# Side-chain swaps in a nanobody against a DUF1659 protein

The target was a DUF1659 domain-containing protein from Lactobacillaceae.

Target sequence: MQTNWQKTTITFILGTDDQPAKITLQHAIAAPDAKQVAAFGGYLAGLTGLPFRTALVATQNAVA

Starting nanobody, numbered sequentially along the chain: QVQLVESGGGLVQPGGSLRLSCAASGFISSIRIMAWFRQAPGKEREGVSWLAVRTGKTTYVDSVKDRFTISRHNANNTVYLQMNMLKPEDTAIYYCAAFVLLRGSGVRDYTLYWGQGTQVTVSS

Here is the predicted structure of the unmutated complex.
């Protein structure tokens, strides 16, 4: 595939249905490991006091 | 704009120790987390350790726990990674990263700034 990675954004979904929270991490690494993403979600939960729910990874590649 | 400069890499024998430094400059008041990542040959870049600037709370990946210590000098905005009991598997380029808060209220958007990296080689 002839693509050039540009950026990866990770959105961490925290909190509850009643009190949802979103933390977005821009310019993350190109291919984040799922176990490390989940571990960082737990770290963010500890910092915020909100339970970690899931993370969404979006990757943008340029096609030359 | 945040600039990060790593130093302290080098060649060390298995079982040895090394201390990496990361000096942050520029618009540093918005930095919330300082971190170390590493990339071994043929592998993807992975997180190693994180430090929350305001609370001092740290975390580590399991493979370095009890061997590596992340710390911070408040006066000069420098973060360190003390690496003890080094193994050949720790050979990698080590990158400093800063998690910078872009917006404060309601929505917490962060962006990462990366240093250029410093090489650590653990070999006999």
């Amino acid at each position: 595939m002839q693509t050039n990675w540009q950026k990866t954004t990770i959105t961490f979904i925290l909190g509850t249905d009643d009190q949802p929270a979103k933390i977005t991490l821009q310019h993350a690494i190109a291919a984040p490991d799922a176990k490390q993403v989940a571990a960082f979600g737990g770290y963010l939960a500890g910092l915020t006091g909100l339970p970690f729910r899931t993370a969404l990874v979006a990757t943008q590649n340029a096609v030359a | 704009q945040v600039q990060l400069v790593e130093s302290g890499g080098g060649l060390v024998q298995p079982g040895g120790s090394l201390r990496l430094s990361c000096a942050a400059s520029g618009f540093i008041s918005s930095i919330r987390i300082m971190a170390w990542f590493r990339q071994a040959p043929g592998k993807e870049r992975e997180g190693v350790s994180w430090l929350a600037v305001r609370t001092g709370k740290t975390t580590y990946v399991d493979s370095v726990k009890d061997r590596f210590t992340i710390s911070r000098h408040n006066a000069n905005n420098t973060v360190y990674l003390q690496m003890n009991m080094l193994k050949p598997e720790d050979t990698a380029i080590y990158y400093c990263a800063a998690f910078v808060l872009l917006r404060g209220s309601g929505v917490r958007d962060y962006t990462l700034y990366w240093g250029q990296g410093t090489q650590v080689t653990v070999s006999s």

All structures and binding effects were computed rather than measured, and may be mistaken.

## A52->W

The first variant replaced A52 in CDR2 with tryptophan. The starting design, which served as the baseline, had no reliable pose, so its residues had no assignable contacts. The swap was predicted to be neutral. The pose remained uncertain, and the baseline was kept.

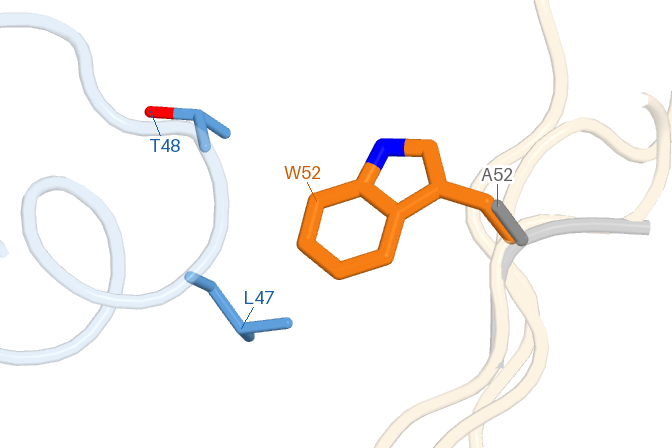
A52->W near target L47 and T48, with the old binder superposed on the new pose, the old side chain gray, the new one orange and target residues blue. Dashes in these pictures mark polar contacts in a single prediction; some don't hold up in repeat predictions, and the text doesn't count them.

## F99->W and Y110->W

Two CDR3 aromatics, neither with known partners, were enlarged to tryptophan. This variant was predicted to bind worse and was dropped. It lacked a dependable pose, and the effects of the two swaps could not be separated.

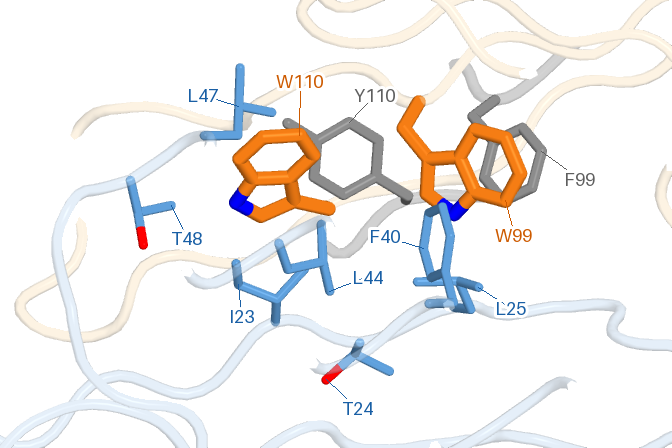
F99->W and Y110->W with target I23, T24, L25, F40, L44, L47 and T48.

## I33->V

In CDR1, I33, also without assigned contacts, was shortened to valine. The change was predicted to be deleterious, and isoleucine stayed. No trustworthy interface emerged to explain the loss.

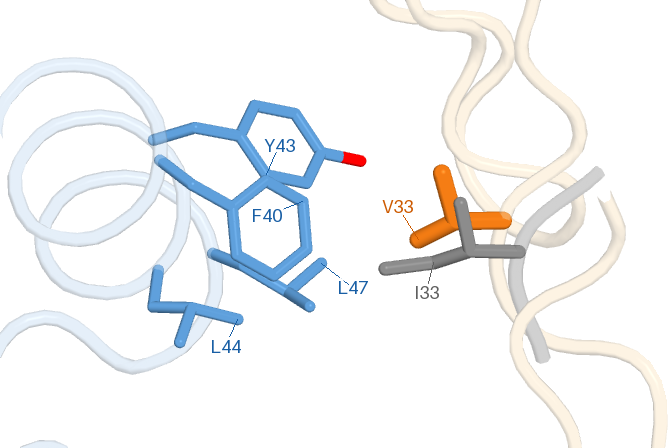
I33->V with target F40, Y43, L44 and L47.

## D109->G and Y110->H

This variant removed the acidic side chain of D109 and gave Y110 a smaller, more polar ring, at CDR3 positions whose contacts were still undefined. Together the swaps were predicted to be deleterious. The pose stayed unresolved, and neither was retained.

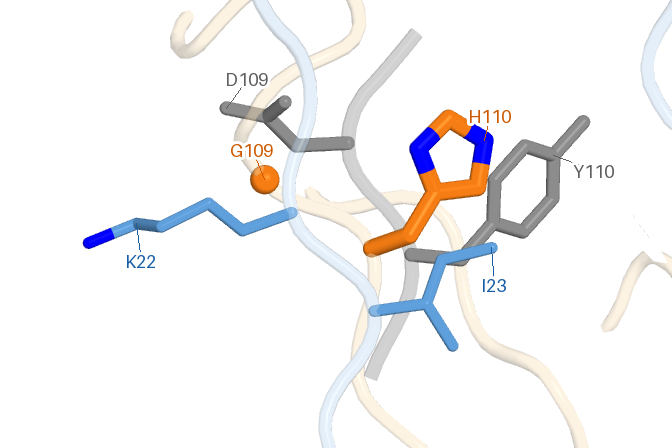
D109->G and Y110->H near target K22 and I23, with the old binder superposed on the new pose.

## K57->L

K57 in CDR2, which had no established partner, exchanged its positive charge for a hydrophobic leucine. The variant was predicted to bind worse and was set aside, again without a reliable pose to suggest why.

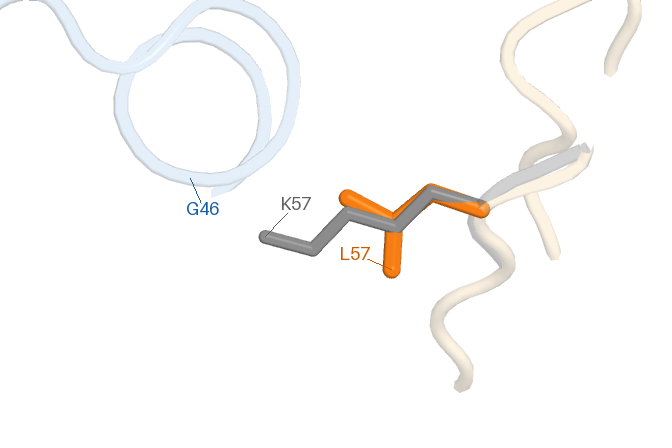
K57->L near target G46, with the old binder superposed on the new pose.

## L112->N

L112, late in CDR3 and likewise without defined contacts, became asparagine. This variant was predicted to bind better and became the baseline.

A credible pose now appeared. The binder's N112 paired its backbone with target T24, packed against L25 and hydrogen-bonded to the backbone of Q26. Its side-chain amide probably helped fix CDR3 alongside the target strand, through a bond that leucine could not form.

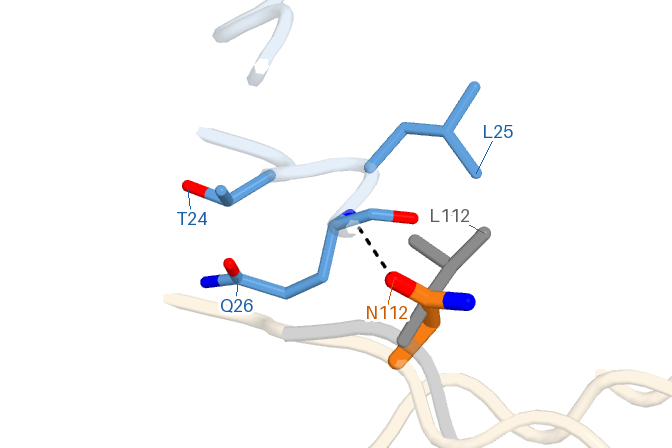
L112->N near target T24, L25 and Q26, with the old binder superposed on the new pose.

## K57->A

In the new baseline, the binder's K57 lay against G46 in a target helix and hydrogen-bonded to its backbone. Trimming it to alanine was predicted to be neutral, and the swap was not adopted. A57 only grazed target L47, which suggested that the lysine's contacts had been worth little.

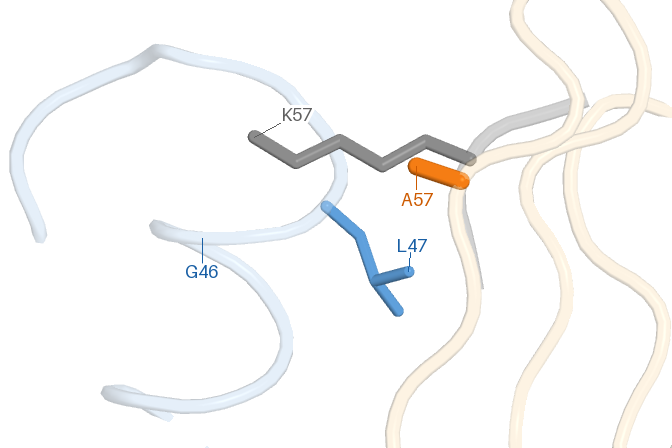
K57->A with target G46 and L47.

## N112->D

Aspartate replaced the binder's N112, which touched target T24, L25 and Q26. Despite the near-identical shape, the variant was predicted to bind far worse and was discarded.

The pose was no longer reliable. An asparagine side chain can donate a hydrogen bond to a backbone carbonyl, whereas charged aspartate cannot and is costly to bury. Either difference could have accounted for the loss.

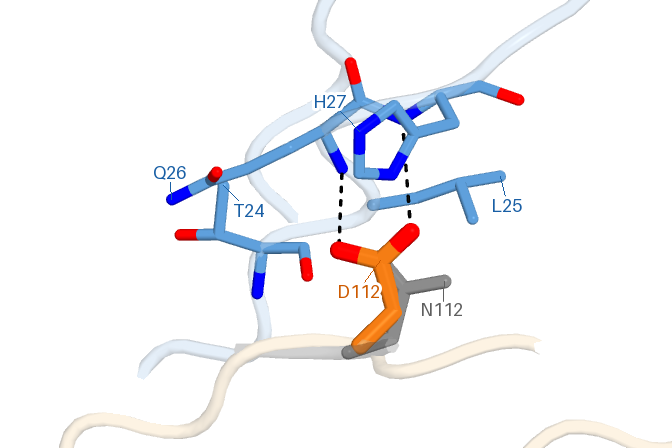
N112->D with target T24, L25, Q26 and H27.

## Y110->V

The binder's Y110 formed backbone hydrogen bonds with target K22 and T24 and rested against I23. Valine in its place was predicted to be neutral, so the baseline stood.

V110 preserved all these interactions, although the neighboring D109 stopped packing against target K22. The position seemed to work mainly through its backbone, and valine, a good strand former, could do without the ring.

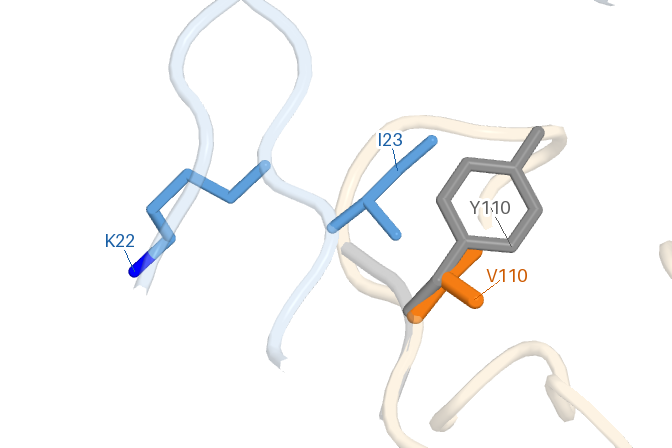
Y110->V with target K22 and I23.

## F99->Y

The binder's F99, which packed against target I23 and L25, gained a hydroxyl by becoming tyrosine. The swap was predicted to be deleterious and was rejected. No dependable pose remained, perhaps because the hydroxyl crowded this hydrophobic surface or found no polar partner there.

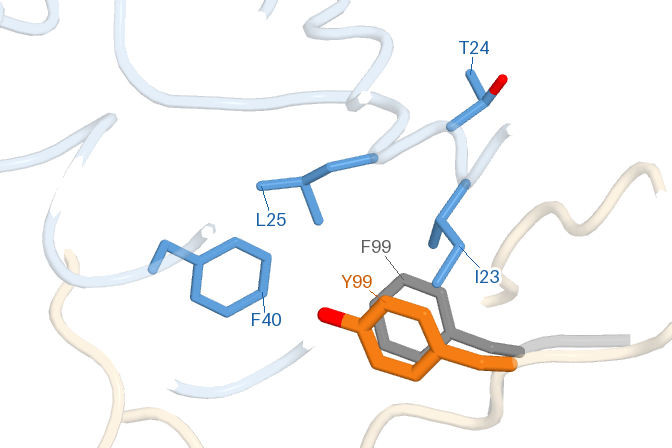
F99->Y with target I23, T24, L25 and F40.

## F99->I

The same phenylalanine, against target I23 and L25, was next changed to isoleucine. This variant was predicted to bind much worse, and F99 was kept. The pose again became uncertain. Hydrophobicity alone was apparently insufficient, and the site probably needed the reach and flat face of a phenyl ring.

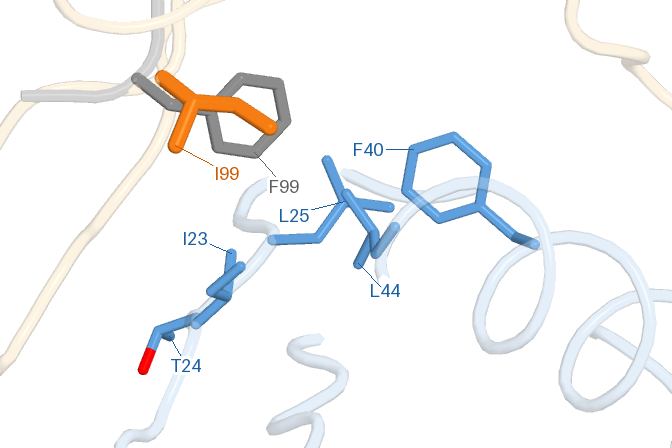
F99->I with target I23, T24, L25, F40 and L44.

## N112->T

Threonine, another uncharged polar residue, replaced the binder's N112 beside target T24, L25 and Q26. The variant was predicted to bind worse and was not pursued. It had no reliable pose. The shorter, branched side chain may have been unable to reproduce the amide's bond to the Q26 backbone.

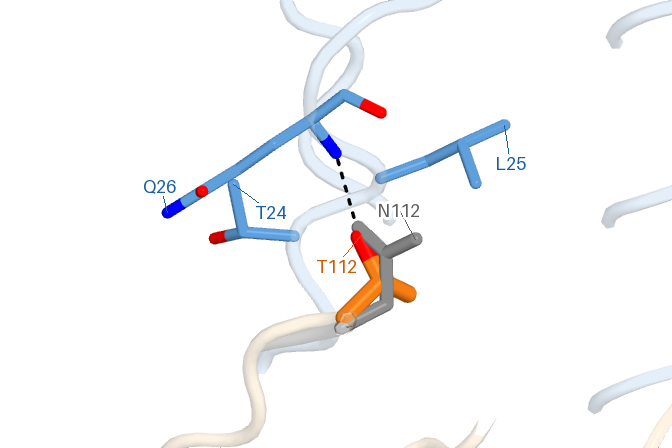
N112->T with target T24, L25 and Q26.

## K57->F and R108->L

Two basic binder residues were made hydrophobic. K57 had packed and hydrogen-bonded at target G46, while R108 in CDR3 had touched A21 and paired its backbone with K22. The variant was predicted to bind far better, and both swaps entered the baseline.

F57 lay against target G46 and L47. L108 kept the arginine's contacts, added packing on Q19 and extended the backbone pairing to P20, while the binder's F99 now reached target F40. Glycine leaves room on a helix for a flat ring, and leucine could cover the small A21 without bringing a charge near K22. Either swap, or both, may have driven the gain.

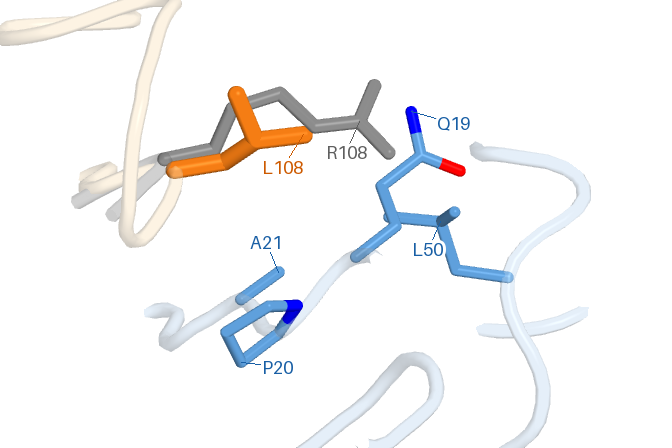
R108->L with target Q19, P20, A21 and L50.

## I33->F and D109->E

Both swaps enlarged binder side chains: I33 had touched target L47, and D109 had packed against K22 and formed a salt bridge with it. The pair was predicted to be deleterious and was not carried forward.

F33 reached target T48 as well as L47, and the binder's G106 gained a backbone hydrogen bond to Q19. However, E109 packed against K22 without the salt bridge, the binder's A52 lost contact with L47, and its R45 lost a bond to the target's H27 backbone. The added bulk may have shifted the fit, though neither swap could be blamed individually.

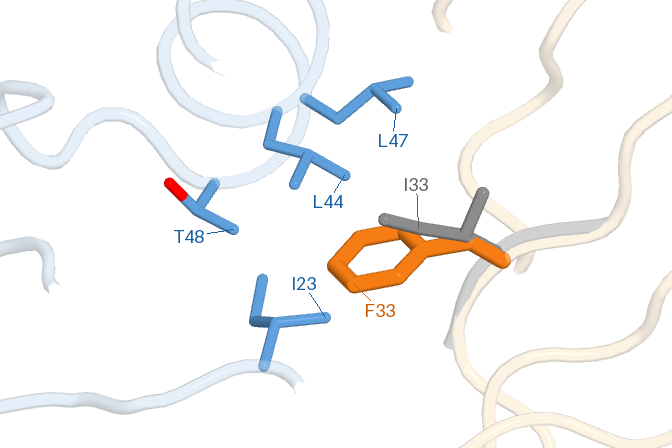
I33->F with target I23, L44, L47 and T48.

## F99->I with F57 and L108 present

Isoleucine was tried again at the binder's F99, which now spanned target I23, L25 and F40. The variant was predicted to bind far worse, leaving the baseline unchanged.

This time a pose persisted, in which I99 touched only I23. A new backbone hydrogen bond from the binder's G106 to target Q19 did not compensate. The result supported the inference that the ring bridged the target's strand and helical surface.

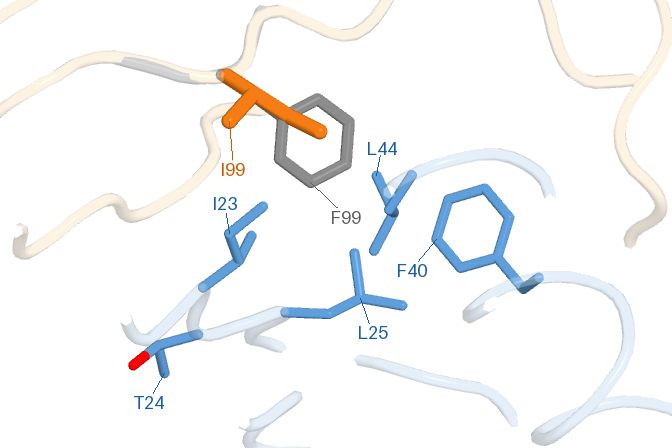
F99->I with target I23, T24, L25, F40 and L44.

## W50->Y

W50 in CDR2, which packed against the target's helical F40, Y43 and L47, became tyrosine. The swap was predicted to be beneficial and joined the baseline. Y50 touched the same residues, so the contacts did not explain the gain. The smaller ring may simply have fitted more comfortably.

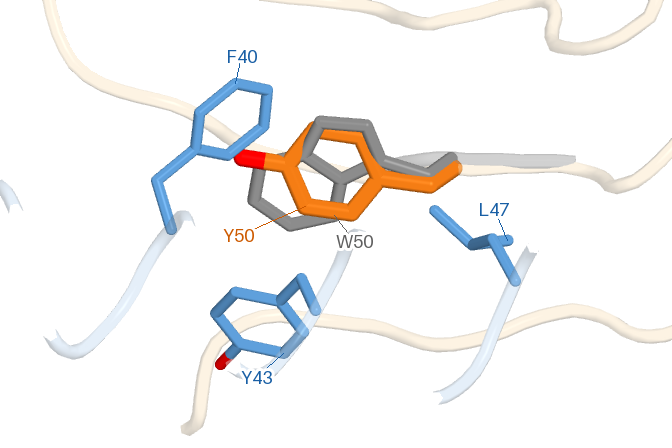
W50->Y with target F40, Y43 and L47.

## Y50->W and F57->M

The binder's Y50, against target F40, Y43 and L47, reverted to tryptophan, while F57, against G46 and L47, became methionine. This variant was predicted to bind much worse and was abandoned.

W50 kept the same partners, but M57 touched only L47, and the binder's L108 lost its packing on target Q19. The reversion presumably surrendered the preceding gain. The size of the drop suggested an additional cost from losing the ring over G46.

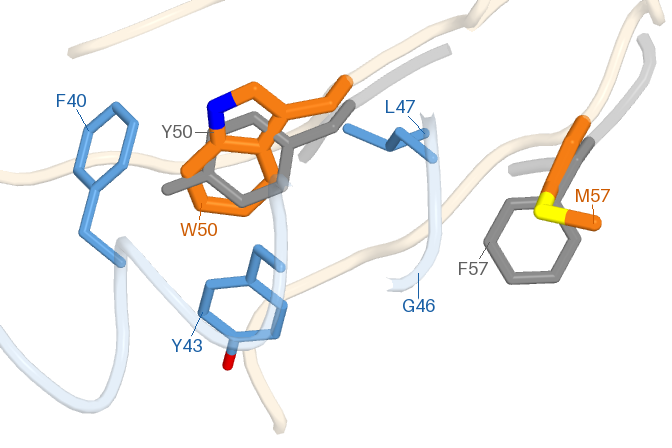
Y50->W and F57->M with target F40, Y43, G46 and L47.

## The resulting design and the target's preferences

The best design carried W50->Y, K57->F, R108->L and L112->N. It had a confidently modelled interface and was predicted to bind far better than the starting nanobody.

Final sequence: QVQLVESGGGLVQPGGSLRLSCAASGFISSIRIMAWFRQAPGKEREGVSYLAVRTGFTTYVDSVKDRFTISRHNANNTVYLQMNMLKPEDTAIYYCAAFVLLRGSGVLDYTNYWGQGTQVTVSS

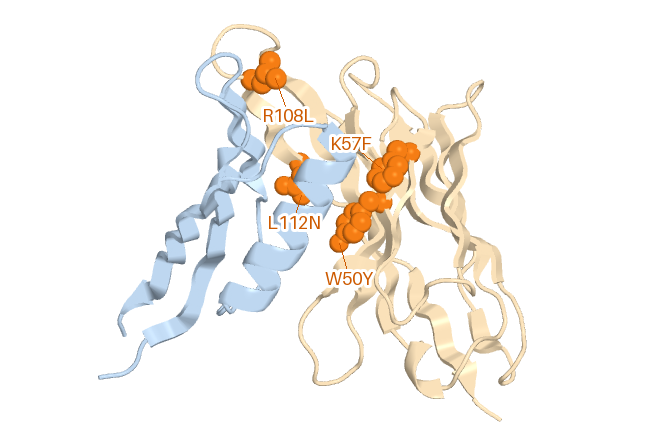
The whole final complex, with the target pale blue, the binder pale orange and side chains differing from the start as orange spheres.

The predictions favored a CDR3 paired with the target strand, with the backbones of binder residues 108, 110 and 112 bonding to target P20, K22 and T24. Position 112 called for asparagine, whose amide reached the Q26 backbone. Position 110 tolerated valine as well as tyrosine, and the short acidic D109 supplied a salt bridge to target K22.

They also favored nonpolar and aromatic cover for the target's hydrophobic surface. Phenylalanine at binder position 99 linked I23, L25 and F40, and tyrosine was preferred to tryptophan at 50, against F40, Y43 and L47. Phenylalanine at 57, over G46 and L47, and leucine at 108, over Q19 and A21, were favored as a pair. Untested framework contacts surrounded this core, including binder F37 on target F40, V61 on Y43 and W114 on L25.

The predictions argued against leucine, aspartate or threonine at binder position 112, against tyrosine or isoleucine at 99, and against enlarging I33 and D109 together. Valine at 33 and leucine at 57 were also disfavored, though only in designs without a reliable pose.